Scientist: The target is a nucleotidyltransferase domain-containing protein from Synechococcus: MSQDIAYKKSNKITPWAVTEAKIAQVLERLLLDGSSAKIIIFGSAVRGELQFANDLDLMVIEKNISNRYQEIIRLRKLLSDVLIPIDLVVTTEESFSERSLIPGTIEYQAALQGRVLYEAS

The starting binder is a nanobody, numbered sequentially along its chain: EVQLVESGGGLVQAGGSLRLSCVASGINKKLDVMAWYRQPPGNERDWVATIMPDFILYADSVKGRFTVSRDNAKNTLYLQMNSLEPEDTATYYCWDVIKRIWGQGTLVTVSS

Here is the predicted structure of the unmutated complex.
Amino acid sequence: MSQDIAYKKSNKITPWAVTEAKIAQVLERLLLDGSSAKIIIFGSAVRGELQFANDLDLMVIEKNISNRYQEIIRLRKLLSDVLIPIDLVVTTEESFSERSLIPGTIEYQAALQGRVLYEAS
Amino acid sequence: EVQLVESGGGLVQAGGSLRLSCVASGINKKLDVMAWYRQPPGNERDWVATIMPDFILYADSVKGRFTVSRDNAKNTLYLQMNSLEPEDTATYYCWDVIKRIWGQGTLVTVSS
């Protein structure tokens, strides 16, 4: 149960709710950064409940990653001033293509239920 | 080398409608991820909408009243503005998110 349950009971939209404006900010920052080959949102934000979602499930797919852990830290810093909780998953095109076919992986969920915000040509 | 030119602004009564256009010209004028922003007099630019090939996002303040569309054959982005309010008074800019290019802006004035 989220620690925000009591707050949501008294208010329809919280200050940290996922909104279309905040998704647009995330998209712009990632595109200015230029490392993303594909960007997917998934989870509750996709199910049409954006303003009531407590976090943004975000997958960033890059062509190459030398150190996945360091890339996650870098991207979190890049997005730190967008005031929403982001569940960030960072992967490569190769890993995504393989794992998106395997039921039970996060990549499978993103491919099946996600919405693609951007894909490089 | 891409240039963006907005047009269609003007003076309109509250409750009225306007359609803005943003025409891309020059080399590499193909539209990809595009946005509309507006700058009310004496204020900073505010985000209005972002359009992707299959997906559109709107600011809460304009959702239901404004519609973004594009005509890729004409390299033109549109903003249809309905049920205009005095708070919509601003200079409207188109923004190419990928190429990082602003248009010059078109002024919309909504009178009460």

Colleague: All structures and outcomes here are computed, not measured.

Scientist: Is predicted binding gained or reduced with Arg100Asp in the binder's CDR3?

Colleague: Gained, so this becomes the parent, the design to beat. Arg100 touches target Leu32 and hydrogen-bonds to its backbone. Asp keeps only the touch, but binder Trp95 now settles against target Glu28 and Leu32, which may explain the gain.

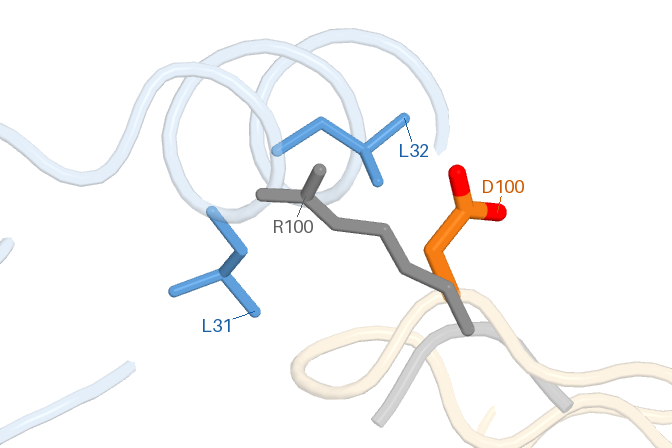
Arg100Asp near target Leu31 and Leu32, with the old side chain gray, the new one orange and target residues blue. In every panel, a dashed line is a polar contact in that particular model; some don't hold up in repeat predictions, and the text doesn't count them.

Scientist: True or false: Tyr58Leu+Asp100Tyr is predicted to favor binding over the parent.

Colleague: False; it strongly disfavors it. In the parent, CDR2's Tyr58 makes a backbone hydrogen bond to target Glu20, and Asp100 meets target Leu32. The variant cannot be placed reliably, so neither swap can be singled out.

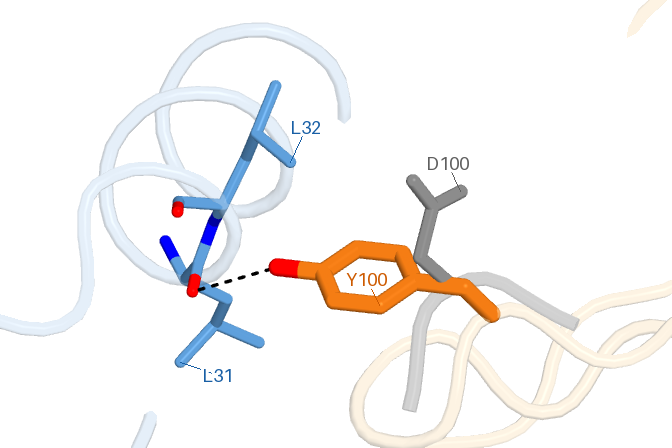
Asp100Tyr near target Leu31 and Leu32.

Scientist: Summarise the predicted effect of Phe55Leu+Ile98Val.

Colleague: Enhanced binding, and both swaps carry forward. In CDR2, Leu55 keeps Phe's contact with target Leu117 but leaves Arg115. In CDR3, Val98 meets target Leu31 and Tyr118, as Ile does. Smaller hydrophobic side chains may fit more easily, though the contacts show no obvious gain.

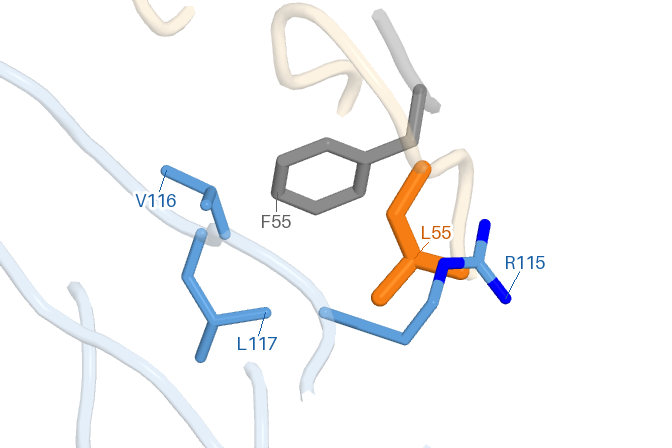
Phe55Leu beside target Arg115, Val116 and Leu117.

Scientist: Does modelled binding rise or fall with Thr50Lys in CDR2?

Colleague: It falls sharply, and no dependable pose emerges. Thr50 only grazes Ala24, Leu27 and Glu28 on the target helix. Lysine might seem a partner for that glutamate, but there may be too little room for it.

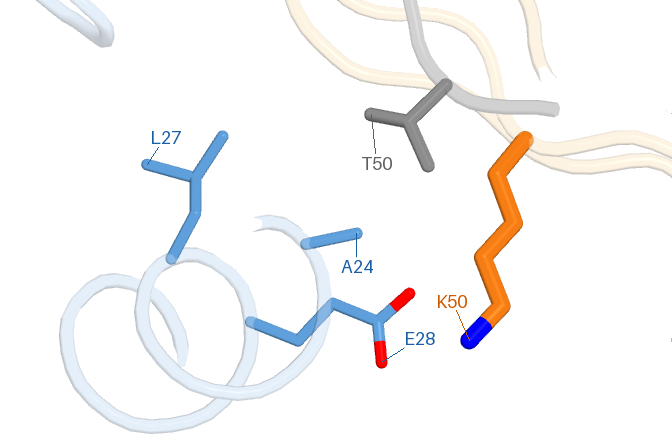
Thr50Lys facing target Ala24, Leu27 and Glu28.

Scientist: True or false: Asp54Trp+Leu55Glu, both in CDR2, would improve predicted binding.

Colleague: False; it drops greatly. Asp54 just brushes target Arg115 and Val116, whereas Trp lies along Val116, Leu117 and Tyr118 and hydrogen-bonds to Val116's backbone. Glu55 trades target Leu117 for a salt bridge with Arg115. Perhaps these additions cannot repay the lost leucine contact, but Trp could also be responsible.

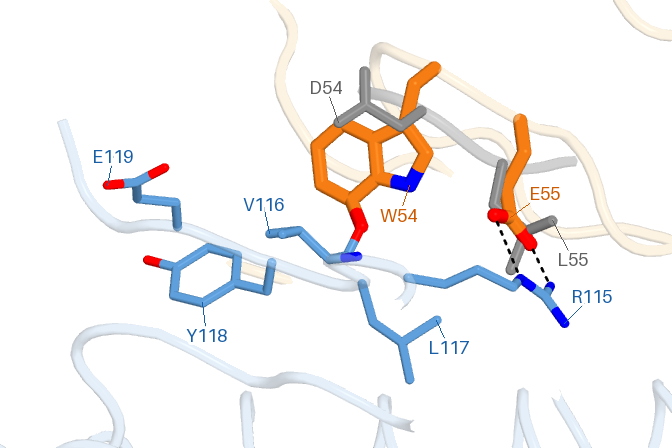
Asp54Trp+Leu55Glu along the target strand from Arg115 to Glu119.

Scientist: What is the predicted consequence of Asp54His alone?

Colleague: Greatly reduced binding. His rests on target Val116, which Asp hardly reaches, and binder Val33 picks up target Leu27. Those added contacts don't explain the loss. With the tryptophan trial, it suggests that rings suit position 54 poorly.

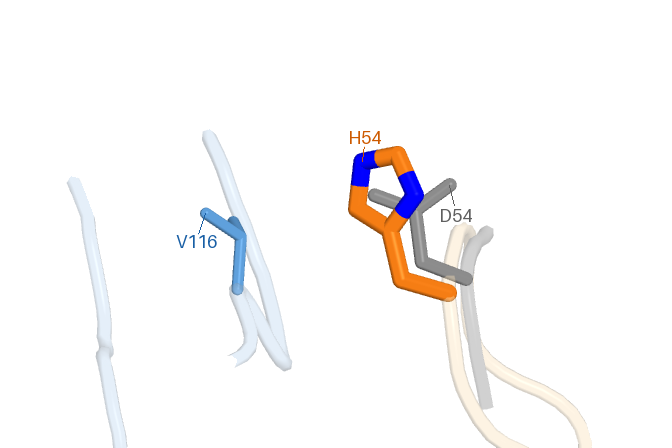
Asp54His next to target Val116.

Scientist: Is binding expected to gain or lose with Asp32Ile+Met52Gly?

Colleague: It loses heavily, with no trustworthy pose. The parent's Asp32, in CDR1, leans on target Tyr118, while Met52, in CDR2, spans target Leu27 and Leu117. Glycine plausibly leaves a hydrophobic gap between helix and strand, though Ile32 may contribute.

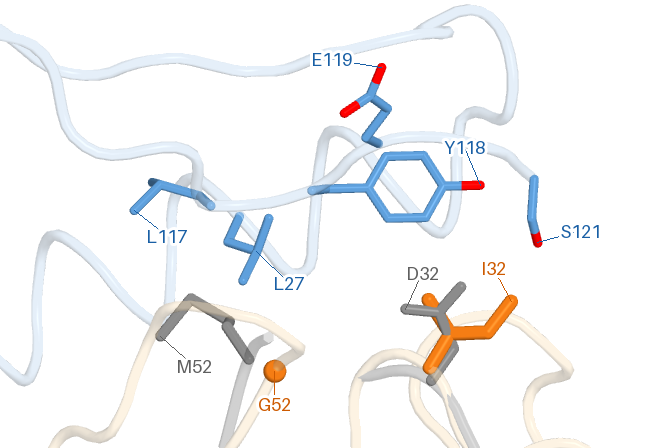
Asp32Ile+Met52Gly laid onto the parent's pose, near target Leu27, Leu117 and Tyr118.

Scientist: True or false: Asp54Gln+Asp100Arg is predicted to bind better than the parent.

Colleague: True, and it becomes the parent. Gln54 lies against target Arg115 and Val116, hydrogen-bonding to Val116's backbone through both its own backbone and its side chain. The restored Arg100 keeps the contact with target Leu32. Binder Trp95 takes over Tyr37's hydrogen bond to target Glu28 and leaves Leu32, while binder Val98 leaves target Leu31. A flexible amide pairing with the strand is the likelier source of the gain, but Gln54 isn't tested alone.

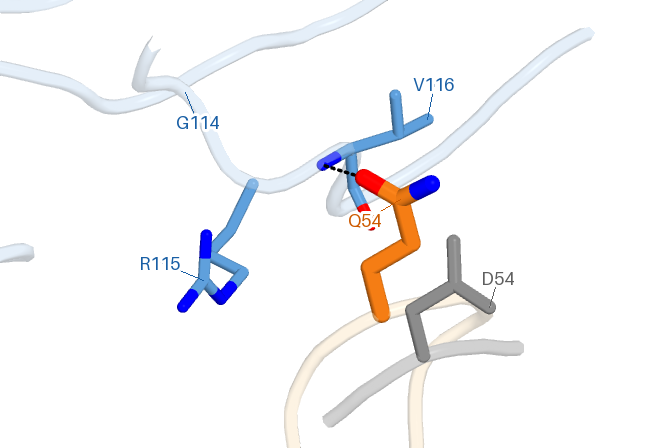
Asp54Gln beside target Gly114, Arg115 and Val116.

Scientist: Sum up the prediction for Met52Leu+Leu57Arg in CDR2.

Colleague: Much weaker binding, without a reliable pose. Met52 normally meets target Leu27 and Leu117, and Leu57 covers target Glu20, Ile23 and Ala24. Burying arginine's charge against Ile23 and Ala24 could be costly, or branched Leu52 could fit badly.

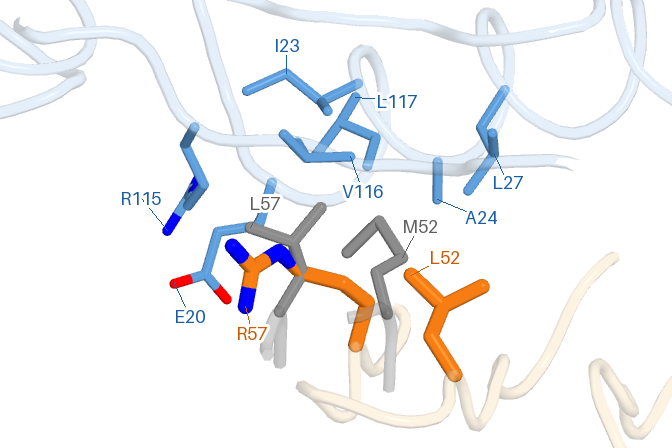
Met52Leu+Leu57Arg near target Glu20, Ile23, Ala24, Leu27 and Leu117.

Scientist: Is predicted binding gained or reduced with Val33Ile+Arg100Ser?

Colleague: Reduced. In CDR1, Ile33 keeps valine's contacts with target Leu31 and Tyr118, but Ser100 has no lasting hold on target Leu32, perhaps being too short. Binder Asp32 and Pro53 also slip off target Tyr118, and the hydrogen bond to target Glu28 passes from Trp95 to Tyr37.

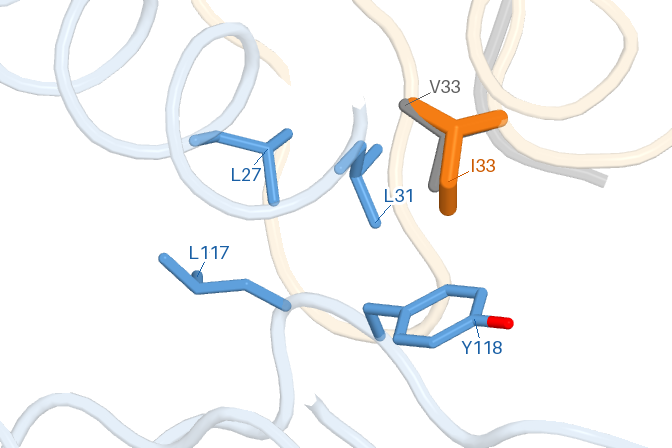
Val33Ile among target Leu27, Leu31, Leu117 and Tyr118.

Scientist: True or false: Thr50Arg would favor binding in the model.

Colleague: False; it strongly disfavors it. Unlike the lightly touching Thr, Arg presses on target Ala24 and Leu27, hydrogen-bonds to Ala24's backbone and forms a salt bridge with Glu28. Yet binder Trp95 loses its bond to Glu28, and binder Asp32 leaves target Tyr118. As with lysine, a long charged side chain may crowd this spot.

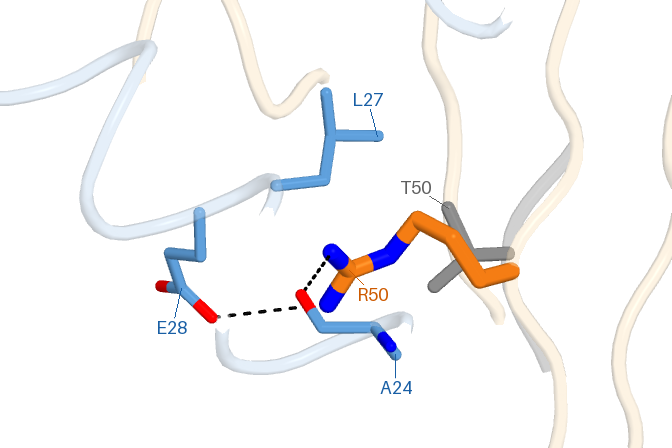
Thr50Arg facing target Ala24, Leu27 and Glu28.

Scientist: Summarise the computed effect of Leu57Phe+Arg100Thr.

Colleague: Reduced binding. Phe57 keeps target Glu20 and Ile23 but misses Ala24, and Thr100 lets go of target Leu32. Binder Leu55 gains target Arg115, while binder Asp32 and Trp95 lose target Tyr118 and Glu28, respectively. Poorer coverage of the helix by either swap could account for it.

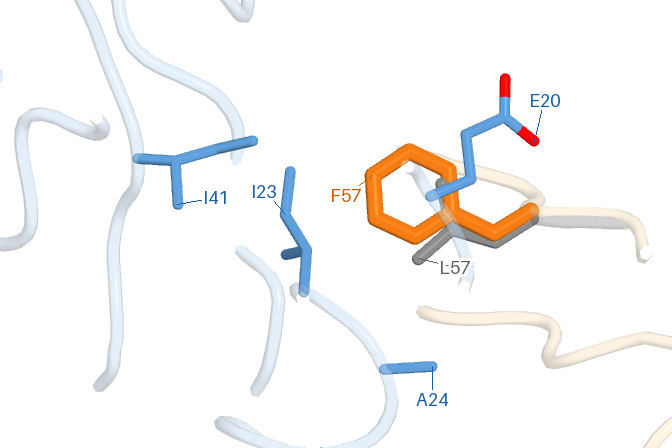
Leu57Phe near target Glu20, Ile23, Ala24 and Ile41.

Scientist: Does predicted binding rise or fall with Tyr58Arg+Trp95Lys?

Colleague: It falls. Arg58 preserves the backbone bond to target Glu20. In CDR3, Lys95 replaces tryptophan's hydrogen bond to target Glu28 with a salt bridge, and binder Tyr37 bonds there too. However, binder Val33 leaves target Tyr118, and Pro53 leaves both Leu117 and Tyr118, which may outweigh the charge pairing.

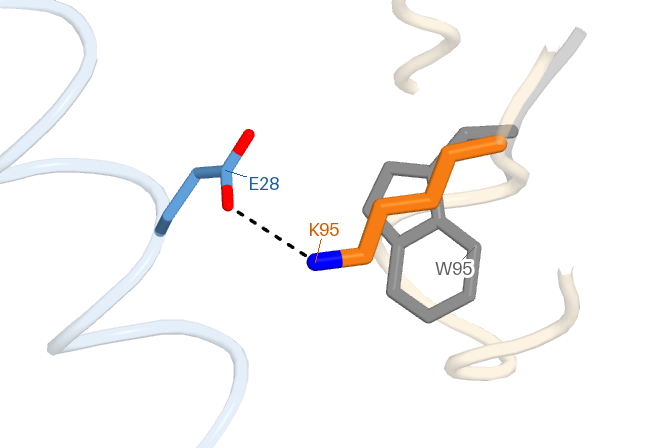
Trp95Lys beside target Glu28.

Scientist: True or false: Tyr58Asp+Val98Leu is expected to strengthen binding.

Colleague: False; it weakens it greatly. Asp58 keeps the backbone bond but puts negative charge near target Glu20, which probably repels it. Leu98 adds target Leu31 to valine's Tyr118 contact. Despite some gains elsewhere, binder Asp32 and Pro53 lose their grip on the target strand, so repulsion may be only part of it.

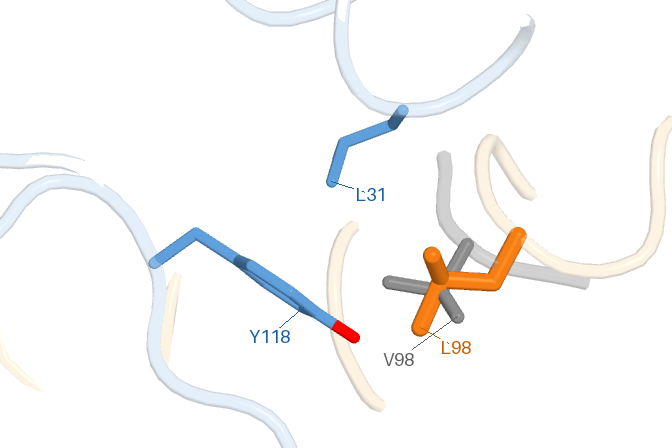
Val98Leu near target Leu31 and Tyr118.

Scientist: What is the predicted consequence of Met52Tyr+Tyr58His?

Colleague: Essentially unaltered binding, so the parent stays. Tyr52 spans target Leu27 and Leu117 as Met does, and His58 keeps the backbone bond to target Glu20. Binder Asp32, Val33 and Pro53 leave target Tyr118, perhaps offset by new contacts from binder Tyr37, Lys63 and Arg100 along the helix.

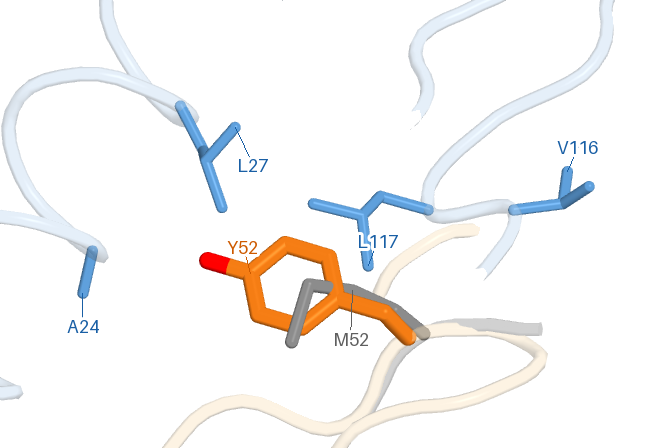
Met52Tyr among target Ala24, Leu27, Val116 and Leu117.

Scientist: Is modelled binding gained or reduced with Thr50Val+Ile56Leu in CDR2?

Colleague: Greatly reduced, with no convincing pose. Thr50 only skims target Ala24 and Leu27, and Ile56 skims target Glu20, so the contacts don't explain it. Valine is about threonine's size, so crowding is an unlikely reason here; the lost hydroxyl or the change at 56 might matter.

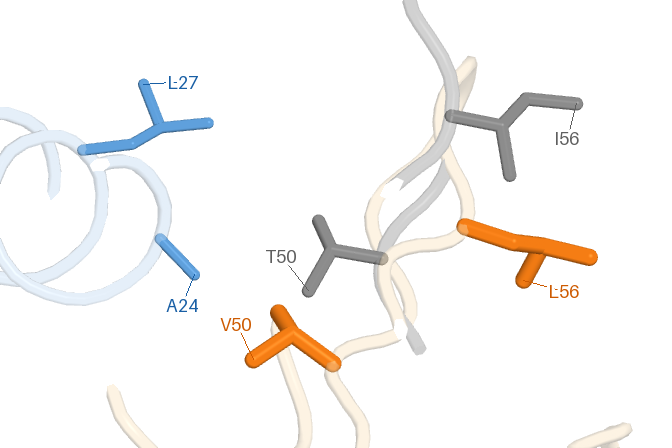
Thr50Val+Ile56Leu, with target Ala24 and Leu27.

Scientist: True or false: Asp32Glu+Leu55Thr would favor predicted binding.

Colleague: False; it drops steeply. Glu32 only brushes target Tyr118 and Ser121, and Thr55 scarcely reaches target Arg115 and Leu117, loosening the parent's contacts with Tyr118 and Leu117. Binder Pro53 and Gln54 lose strand contacts too. As with Glu55, a polar residue may be a poor partner for Leu117, though neither is tested alone.

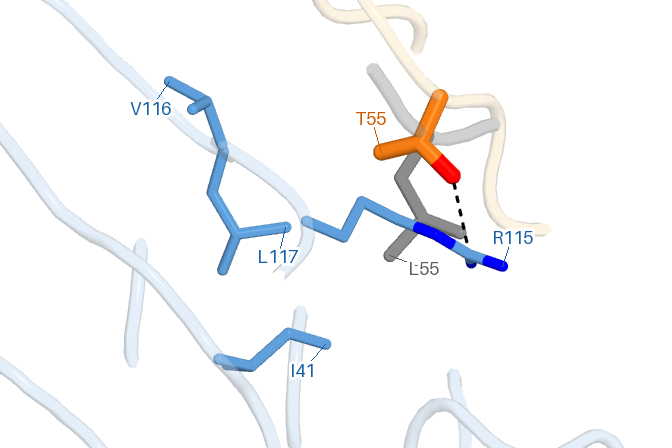
Leu55Thr near target Ile41, Arg115, Val116 and Leu117.

Scientist: Sum up the prediction for Leu57His+Arg100Trp.

Colleague: Far weaker binding, and the pose is uncertain. The swaps replace the leucine covering target Glu20, Ile23 and Ala24 and the arginine touching target Leu32. Histidine may be too polar for its patch, or tryptophan too bulky, echoing the earlier variant with Tyr100.

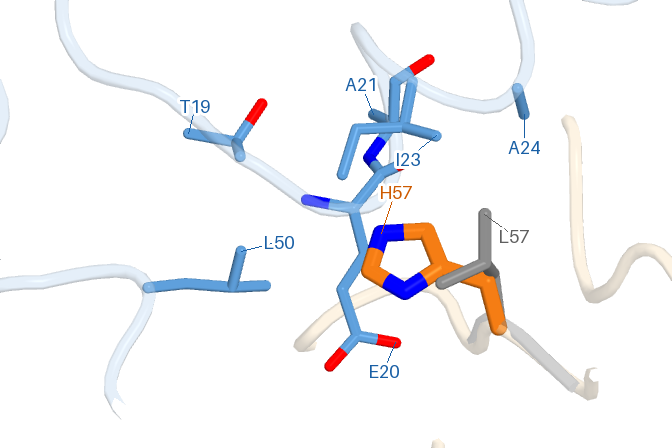
Leu57His laid onto the parent's pose, near target Glu20, Ile23 and Ala24.

Scientist: Is predicted binding gained or reduced with Trp95Asn?

Colleague: Neither; it's about the same, and the parent stays. Asn makes no lasting target contact, but binder Tyr37 takes over the hydrogen bond to target Glu28, which may compensate. Binder Lys30 gains a bond to target Ser121, while binder Asp32 leaves target Tyr118.

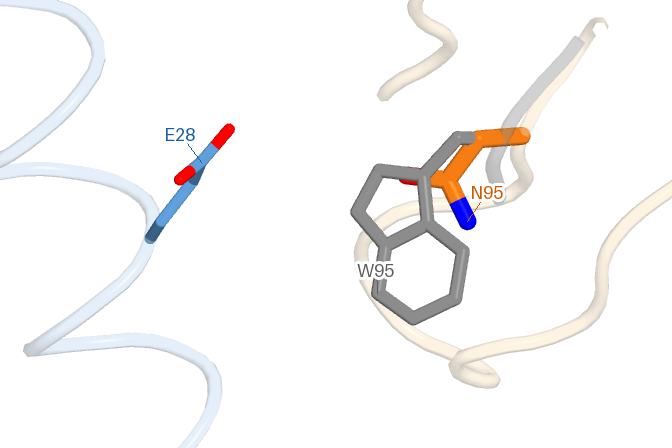
Trp95Asn beside target Glu28.

Scientist: Which design comes out best overall?

Colleague: The one carrying Asp54Gln+Phe55Leu+Ile98Val, with position 100 back at arginine. It has a confidently modelled interface and is predicted to bind far better than the start: EVQLVESGGGLVQAGGSLRLSCVASGINKKLDVMAWYRQPPGNERDWVATIMPQLILYADSVKGRFTVSRDNAKNTLYLQMNSLEPEDTATYYCWDVVKRIWGQGTLVTVSS

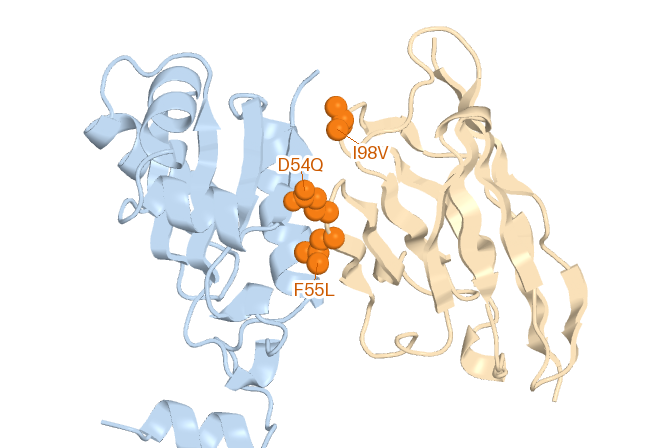
The final complex, with the target pale blue, the binder pale orange and side chains that differ from the start as orange spheres.

Scientist: What does this target want from a binder?

Colleague: The predictions favor hydrophobic coverage of its helix and neighboring strand, with polar contacts at the edges. On the helix, binder Trp47 and Leu57 cover the stretch around target Ala24, while Val33 and Val97 meet target Leu31. Position 52 bridges target Leu27 and Leu117, with Met or apparently Tyr.

Along the strand, they favor Gln54 bonding to target Val116's backbone, Leu55 against target Leu117, and binder Asp32, Pro53 and Val98 around target Tyr118. Target Glu20 takes a salt bridge from binder Lys63 and a backbone bond from position 58. Target Glu28 accepts a hydrogen bond from binder Trp95 or Tyr37, and Arg or Asp at binder position 100 reaches target Leu32.

The clearest things to avoid are Lys or Arg in place of Thr50, and His at 54. Paired swaps argue more tentatively against polar residues at 55 or 57, glycine at 52, negative charge at 58, and aromatic or small hydroxyl side chains at 100. In these predictions, a new salt bridge is no assurance of improvement when the surrounding contacts suffer.